Student: The target is a DUF4259 domain-containing protein, or possibly one domain of it, with this sequence: MPETPPARPASRPDLRDGGAADSPTDTVGAMGAEGTTPGPEALLHSGLTTLGEVACRYQADEICPEDLPVIAAEALAAGLDSPTLCELAGWPRHADARDIRDAFEQALAESGIELPDPSLARRHALRRLAARLIDGETAPADLVTDDWWETEVETAAERSFVALIPQCECCIEYTLGLDQQTWTAQLRIAALALTSSPPIGPGC

The binder is a nanobody, which starts as: EVQLVESGGGLVQAGGSLGLSCSASGLSFSGNIMGWYRQAPGKQREFVARINWRESTNYADTVKGRFTISRDNAKNTVYLQMNSLKPEDTAVYYCSSKRRGGPAYWGQGTLVTVSS

In silico complex, binder last:
């Protein structure tokens, strides 16, 4: 089907970390500034957490390639200086996704930012997911058709949480043996256990 | 408006092969997780295969080694190649699309019948 995409790019819904906790004076080389993005999605509307935090989310498959040109523009506005960020910021959102990913990874290299191991990045993303479930920002139903259940994990808390993420709606009853209310309750208990467990480490 | 249209369903003999396709419009195809699900009469819909925008794939255990999911971002199309079909594969096959953490969109389905 010859289909013309919509004219306006959309923000990534899961990566809407807005800038509610910003320090306005720390724009240059913002990597490592303010170590955390505390809860509010408002930072992602501006596109500025650190580029290092973006790299972690990118490696965890939390950032759609079509959002990377806007993210590049926001990184430039925050004071980063990379020739490839400049190029990428001017690209249409529907440019070839492989080209966009290649450009973004080159821009990270130009900025001295190393991509984390994908498994490590996905474990950090799993914790962010658990926190969003606890806060009510993500509904349990939204996990069902996602690919979270396939996350490779290392700790008992991670395993317990991932074990409750079904491949499909029917798997709650047929594989897990749970009704919806019980599943939701157990999922929240496992999410609380995960977010209360020792942190994985830096980088995300 | 998001639209997903499956095609390629039909009648096939056990041991045969069939290819399904799903054309997507009204969405940012290259950034979505695409999937195939199926529903046999009187049963609940079950997962078959999933492919994300990095082309990482997952399969239900019952179809591993027999089914292959692929995507063509230039054509906004996801495919399911089904080989070594069994009567148990008889179902309506549904295409799905979602951004991570967002709502899922579903096609109308295409019927696959595998006869003995």
């Amino acid at each position: 089907m010859p289909e013309t995409p919509p004219a306006r790019p959309a923000s990534r819904p899961d990566l809407r970390d807005g800038g509610a906790a910003d320090s306005p004076t720390d724009t240059v080389g913002a990597m490592g500034a303010e170590g955390t993005t505390p809860g509010p999605e408002a930072l992602l509307h501006s596109g500025l957490t650190t580029l290092g935090e973006v790299a972690c989310r990118y490696q965890a498959d939390e950032i759609c390639p079509e959002d990377l040109p806007v993210i590049a523009a926001e990184a430039l506005a925050a004071g980063l200086d990379s020739p490839t960020l400049c190029e990428l910021a001017g690209w249409p959102r529907h440019a070839d996704a492989r080209d966009i990913r290649d450009a973004f990874e080159q821009a990270l290299a130009e900025s001295g930012i190393e991509l984390p191991d994908p498994s490590l990045a996905r474990r950090h993303a799993l914790r962010r997911l658990a926190a969003r479930l606890i806060d009510g920002e993500t509904a349990p139903a939204d996990l069902v058709t996602d690919d979270w259940w396939e996350t490779e994990v290392e700790t008992a808390a991670e395993r317990s949480f991932v074990a409750l993420i079904p491949q499909c709606e029917c798997c709650i009853e047929y594989t897990l043996g749970l009704d919806q209310q019980t599943w939701t309750a157990q999922l929240r208990i496992a999410a609380l256990a995960l977010t209360s467990s020792p942190p994985i480490g830096p980088g995300c | 408006e998001v639209q997903l249209v499956e095609s390629g369903g039909g009648l096939v003999q056990a041991g045969g092969s069939l290819g399904l396709s799903c054309s997507a419009s009204g969405l940012s195809f290259s950034g979505n997780i695409m999937g195939w699900y199926r529903q046999a009469p009187g049963k609940q819909r079950e997962f078959v295969a999933r492919i994300n925008w990095r082309e990482s794939t997952n399969y239900a255990d019952t179809v591993k080694g027999r089914f292959t999911i692929s995507r063509d971002n230039a054509k906004n199309t996801v495919y399911l190649q089904m080989n070594s079909l069994k009567p148990e594969d008889t179902a309506v096959y549904y295409c799905s699309s979602k951004r991570r953490g967002g709502p899922a969109y579903w096609g109308q389905g295409t019927l696959v019948t595998v006869s003995s």

Where does it sit?

Tutor: On a largely acidic surface of helices and loops, including the target's Tyr58 to Asp67 and Val144 to Glu150. Numbering runs sequentially along each chain, not by an antibody scheme. All structures and binding effects here are computed from modelled interfaces, not measured. Each step mutates the parent, the best design so far.

Student: What does phenylalanine 29 to glutamate do in CDR1? The phenylalanine has no steady target contact.

Tutor: Predicted affinity is about the same, so the parent stays. The pose shifts, and the glutamate only grazes the target's His94.

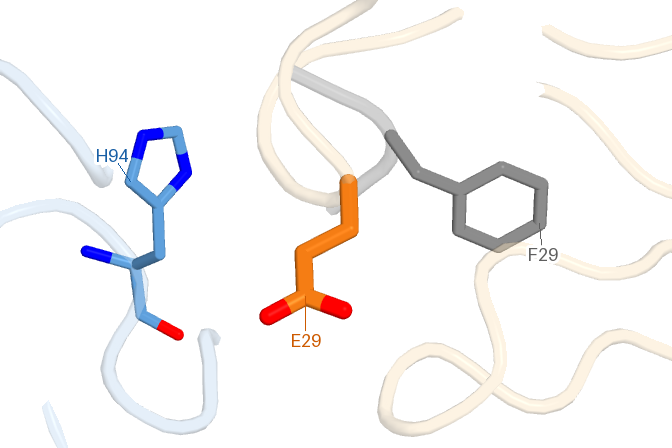
Phenylalanine 29 to glutamate near the target's His94, with the old binder laid onto the new pose, the old side chain gray, the new orange and target residues blue. Only one of the repeated predictions is pictured each time, with dashes for its possible hydrogen bonds; the discussion ignores those that don't recur across predictions.

Student: And arginine 50 to tyrosine in CDR2? The arginine hydrogen-bonds to the backbone of the target's Thr145 and Asp146 and lies against Asp146, Asp147 and Trp149.

Tutor: Computed binding goes down. Tyrosine meets the target's Asp147 and Trp149 and hydrogen-bonds to Glu150, but the backbone bonds go and the pose shifts. The rigid ring may fit awkwardly here.

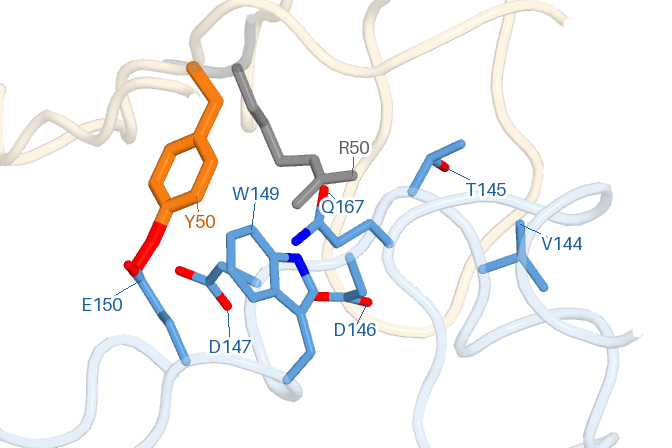
Arginine 50 to tyrosine among the target's Thr145, Asp146, Asp147, Trp149 and Glu150.

Student: In CDR3, arginine 99 touches the target's Pro13 and Cys64 and forms a salt bridge with Asp67. What about arginine 99 to leucine?

Tutor: That is predicted to impair binding. Leucine finds no steady partner, probably because it lacks the reach and charge to pair with the acid.

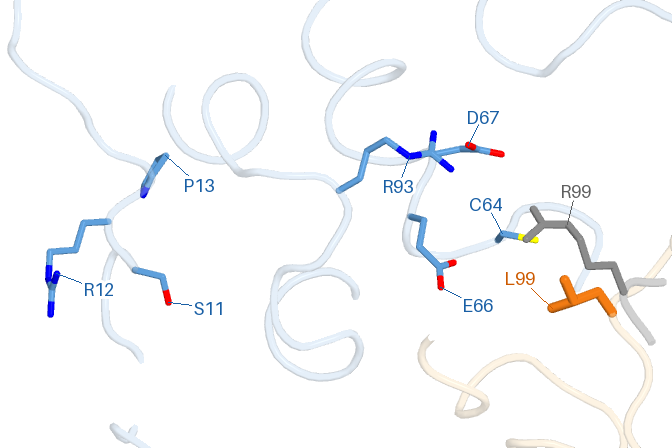
Arginine 99 to leucine near the target's Pro13, Cys64 and Asp67.

Student: Take glycine 31 to serine with asparagine 32 to arginine, in CDR1. The glycine just brushes the target's Cys64 and Pro65, and the asparagine holds nothing steadily.

Tutor: Predicted affinity is much higher, and this becomes the parent. Ser31 rests on the target's Pro65 and Glu66 and hydrogen-bonds to the Glu66 backbone, while Arg32 lightly touches Glu66. The binder's Ser30 also gains a bond to the target's Ala97 backbone. The loop seems better anchored, though neither mutation can take the credit alone.

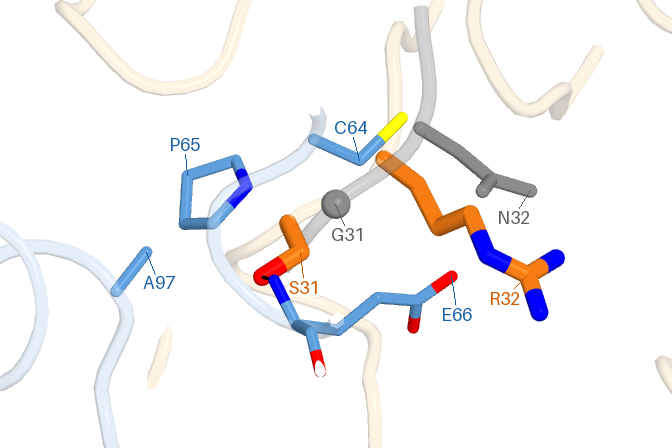
Glycine 31 to serine and asparagine 32 to arginine beside the target's Cys64, Pro65, Glu66 and Ala97.

Student: How about tryptophan 53 to methionine with arginine 100 to isoleucine? In CDR2, the tryptophan covers the target's Asp61, Ile63, Cys64 and Pro65. In CDR3, the arginine contacts the target's Asp61 and Glu62 and pairs with Asp147, though it lies near the like-charged Arg122.

Tutor: This variant is less likely to bind, by the model. The pose shifts, methionine keeps only the target's Asp61, and isoleucine makes glancing contacts. Losing the broad ring may matter, but the two effects can't be separated.

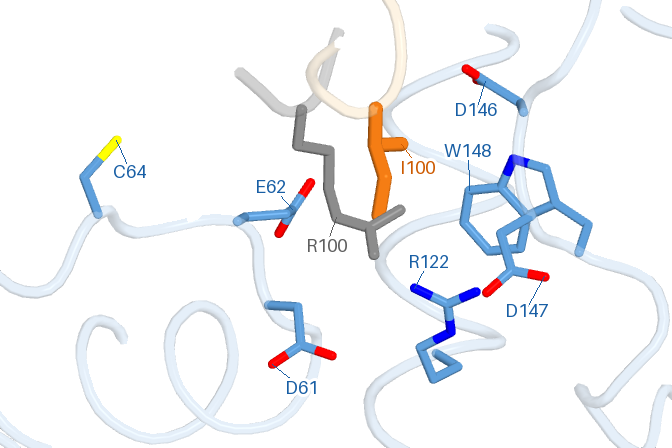
Arginine 100 to isoleucine near the target's Asp61, Glu62, Arg122, Asp146 and Asp147.

Student: What of lysine 98 to tyrosine in CDR3? The lysine hydrogen-bonds to the target's Thr145 and Asp142 backbone, and forms a salt bridge with Asp146.

Tutor: Computed binding drops sharply, and the model cannot place the binder reliably. Perhaps tyrosine is too bulky to maintain those polar contacts.

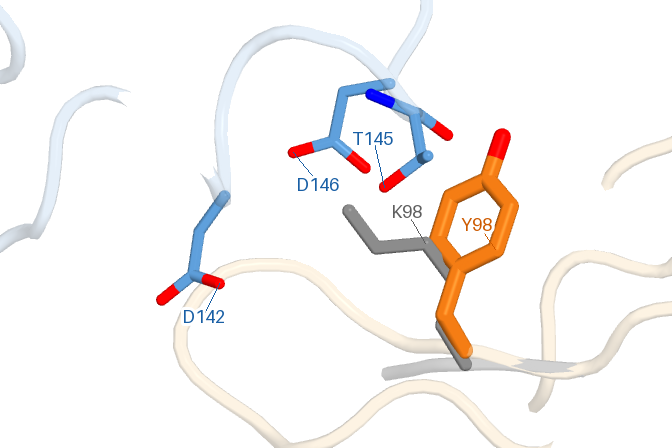
Lysine 98 to tyrosine, laid onto the earlier design's pose, by the target's Asp142, Thr145 and Asp146.

Student: And serine 28 to proline in CDR1, where the serine touches and hydrogen-bonds to the target's Glu66?

Tutor: It is predicted to improve binding and is carried forward. Proline gives up the hydrogen bond but nestles against the target's Glu66, Arg93 and His94. That wider contact, and possibly a stiffer loop, may outweigh the loss.

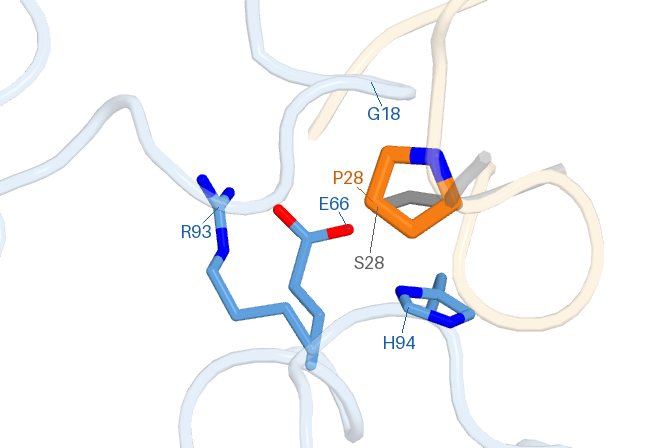
Serine 28 to proline beside the target's Glu66, Arg93 and His94.

Student: Glycine 26, also in CDR1, has no lasting target contact. What does glycine 26 to alanine do?

Tutor: Computed binding hardly moves, and the parent stays. The pose shifts, but alanine finds no partner either.

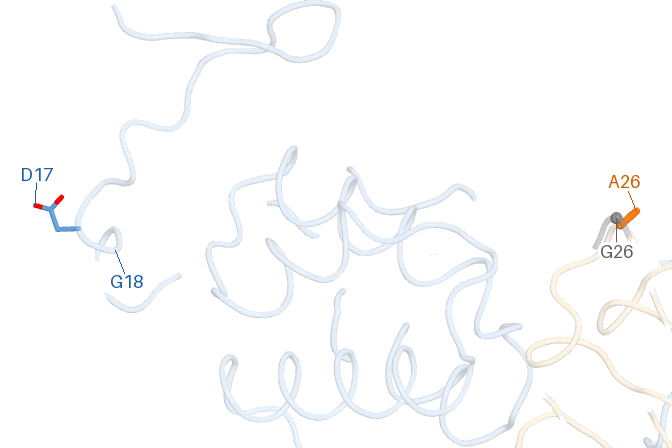
Glycine 26 to alanine near the target's Asp17 and Gly18.

Student: What about serine 31 to arginine with glycine 102 to glutamine? The serine holds the target's Pro65 and Glu66, and the CDR3 glycine skims Thr145.

Tutor: Predicted affinity is far lower, with no dependable pose. Both mutations enlarge small residues at the interface, so either could cause crowding.

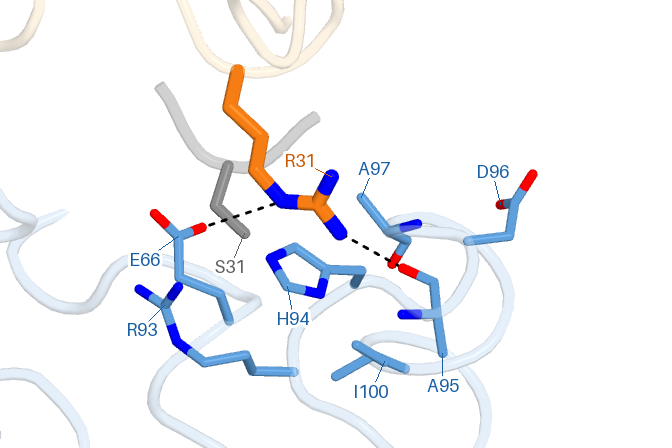
Serine 31 to arginine near the target's Glu66, Arg93, His94 and Ala97.

Student: And proline 28 to lysine, where the proline rests on the target's Glu66, Arg93 and His94?

Tutor: The binder is much less likely to bind, by the model. Lysine still touches the target's Glu66 but brings a positive charge close to Arg93. The pose shifts, and the binder's Ser30 loses the target's Ala97. Repulsion and a looser loop are plausible causes.

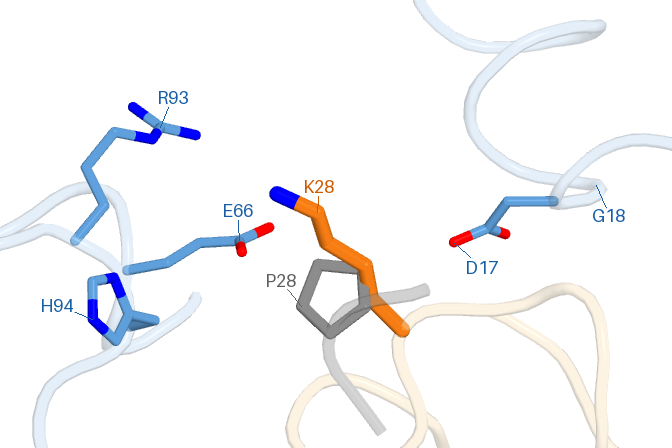
Proline 28 to lysine beside the target's Glu66, Arg93 and His94.

Student: What happens with glycine 26 to proline? That glycine still has no steady partner.

Tutor: Computed binding falls steeply and the pose shifts. Proline has no steady partner either, so contacts don't explain it. Its ring may forbid a backbone shape that CDR1 needs.

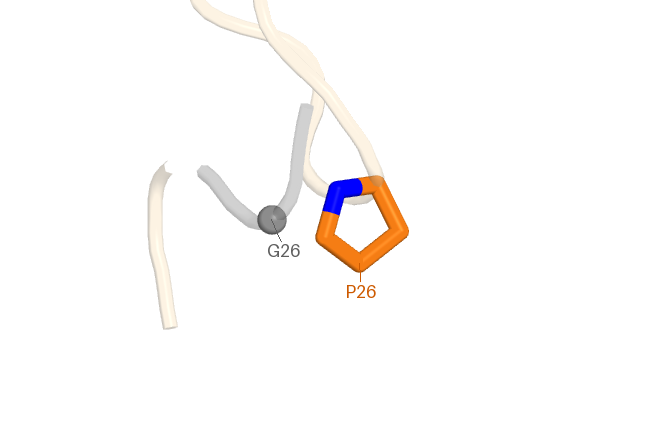
Glycine 26 to proline, with the old binder laid onto the new pose and no target residue close enough to draw.

Student: Take glycine 26 to lysine with arginine 50 to leucine. The glycine is free of the target, while the arginine touches the target's Asp146 and bonds to the Thr145 and Asp146 backbone.

Tutor: Predicted affinity is essentially unchanged, so neither is kept. Lysine makes no steady contact. Leucine lies against the target's Asp146 and Asp147, and the binder's Tyr37, Ala104 and Trp106 settle onto the target's Thr145. That packing may offset the lost bonds, suggesting that position 50 need not be charged.

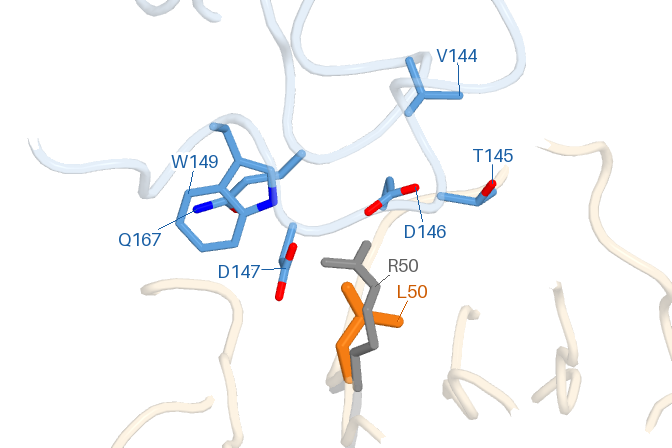
Arginine 50 to leucine among the target's Thr145, Asp146, Asp147 and Trp149.

Student: And arginine 100 to proline? In this parent, the arginine bonds to the target's Asp61 backbone, touches Glu62 and pairs with Asp146 and Asp147, still near Arg122.

Tutor: Computed binding goes up, giving a new parent. Proline sits against the target's Glu62 and Cys64. The pose shifts, and the binder's Arg54 and Asp61 gain hydrogen bonds to the target's Tyr58 and Gln167, respectively. Shaping CDR3 and easing repulsion from the target's Arg122 may be worth more than the salt bridges. Isoleucine also removed the charge, but its partner mutation clouds the comparison.

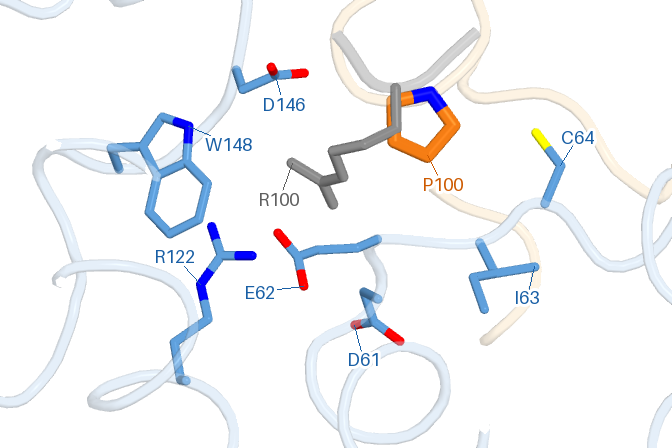
Arginine 100 to proline near the target's Asp61, Glu62, Cys64, Arg122 and Asp146.

Student: How about serine 30 to glycine with arginine 99 to tryptophan? The serine bonds to the target's Ala97 backbone. The arginine touches the target's Cys64 and pairs with Glu66 and Asp67, near Arg93.

Tutor: The pair is predicted to impair binding severely, and no trustworthy pose emerges. Either could be responsible, though the leucine result also suggests that arginine matters at 99.

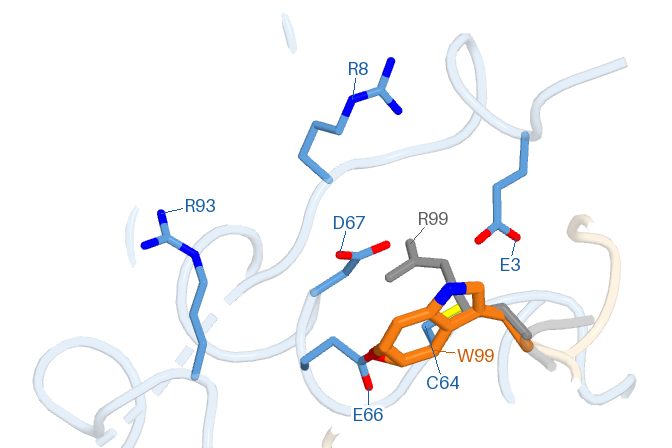
Arginine 99 to tryptophan near the target's Cys64, Glu66, Asp67 and Arg93.

Student: What about tryptophan 53 to phenylalanine with arginine 54 to glutamine? The tryptophan spans the target's Asp61, Ile63, Cys64 and Pro65. The arginine bonds to the target's Tyr58 backbone and pairs with Asp61, close to Arg101.

Tutor: Predicted affinity is much lower, and the pose shifts. Phenylalanine reaches only the target's Pro65. Glutamine hydrogen-bonds to the target's Asp61 and Arg101, but the salt bridge is gone. The smaller ring, the lost charge or both may be the cause.

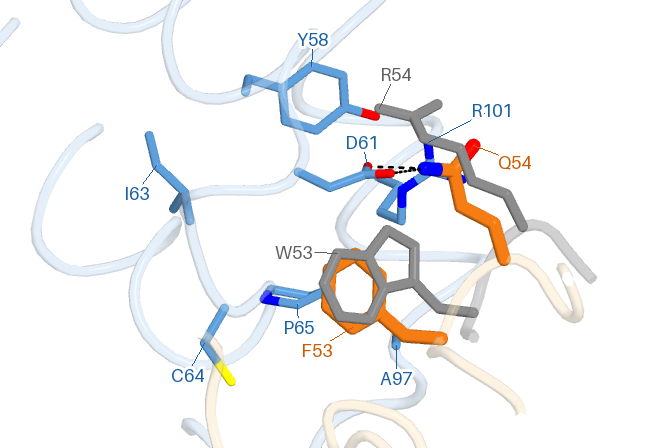
Tryptophan 53 to phenylalanine and arginine 54 to glutamine by the target's Tyr58, Asp61, Pro65 and Arg101.

Student: And threonine 57 to serine with lysine 98 to histidine? The CDR2 threonine grazes the target's Glu150. The lysine bonds to the target's Thr145 backbone and pairs with Asp146.

Tutor: The variant is about as likely to bind, by the model, so the parent stays. Serine has no steady contact, while histidine hydrogen-bonds to the target's Thr145 backbone and Asp146. Unlike tyrosine, it seems compact and polar enough to stand in for lysine.

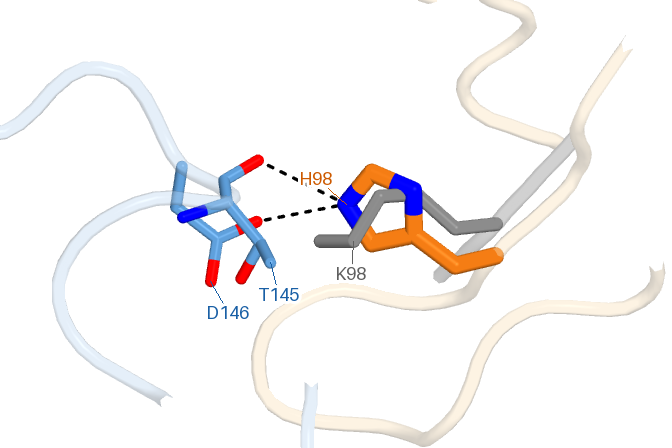
Lysine 98 to histidine beside the target's Thr145 and Asp146.

Student: Which design is best overall?

Tutor: The one carrying Pro28, Ser31, Arg32 and Pro100. Its predicted affinity is far higher than at the start, and its modelled interface is confident. The sequence is: EVQLVESGGGLVQAGGSLGLSCSASGLPFSSRIMGWYRQAPGKQREFVARINWRESTNYADTVKGRFTISRDNAKNTVYLQMNSLKPEDTAVYYCSSKRPGGPAYWGQGTLVTVSS

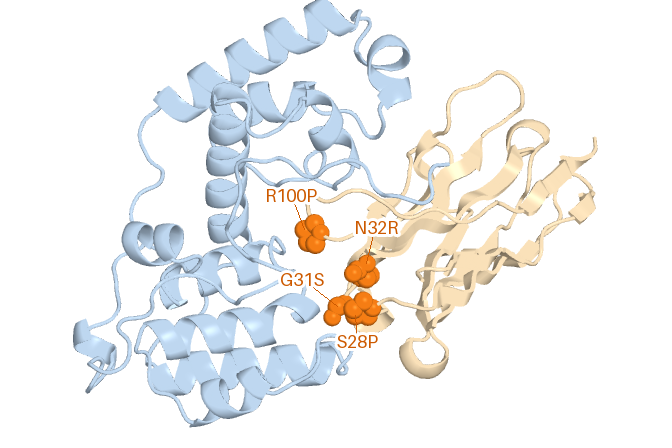
The whole final complex, with the target pale blue, the binder pale orange and side chains that differ from the start as orange spheres.

Student: So what does this target want from a binder?

Tutor: Around the target's Pro65, Glu66, Arg93 and Ala97, the predictions favor a compact CDR1, with proline at 28 and small hydrogen-bonding residues at 30 and 31. Arginines at 32 and 99 pair with the target's Glu66, and the latter also with Asp67. Along the target's Asp61 to Pro65, they favor a broad tryptophan at 53, arginine at 54 and proline at 100. The target's Thr145 and Asp146 suit a hydrogen-bond donor at 98, lysine or histidine. The evidence for 30, 31, 32, 53, 54 and that histidine comes from paired mutations.

In the binder, the predictions disfavor proline at 26, lysine at 28, tyrosine at 50 or 98, and hydrophobic replacements at 99. Acidic as the site is, positive charge appears useful only where it reaches an acid without crowding the target's own arginines.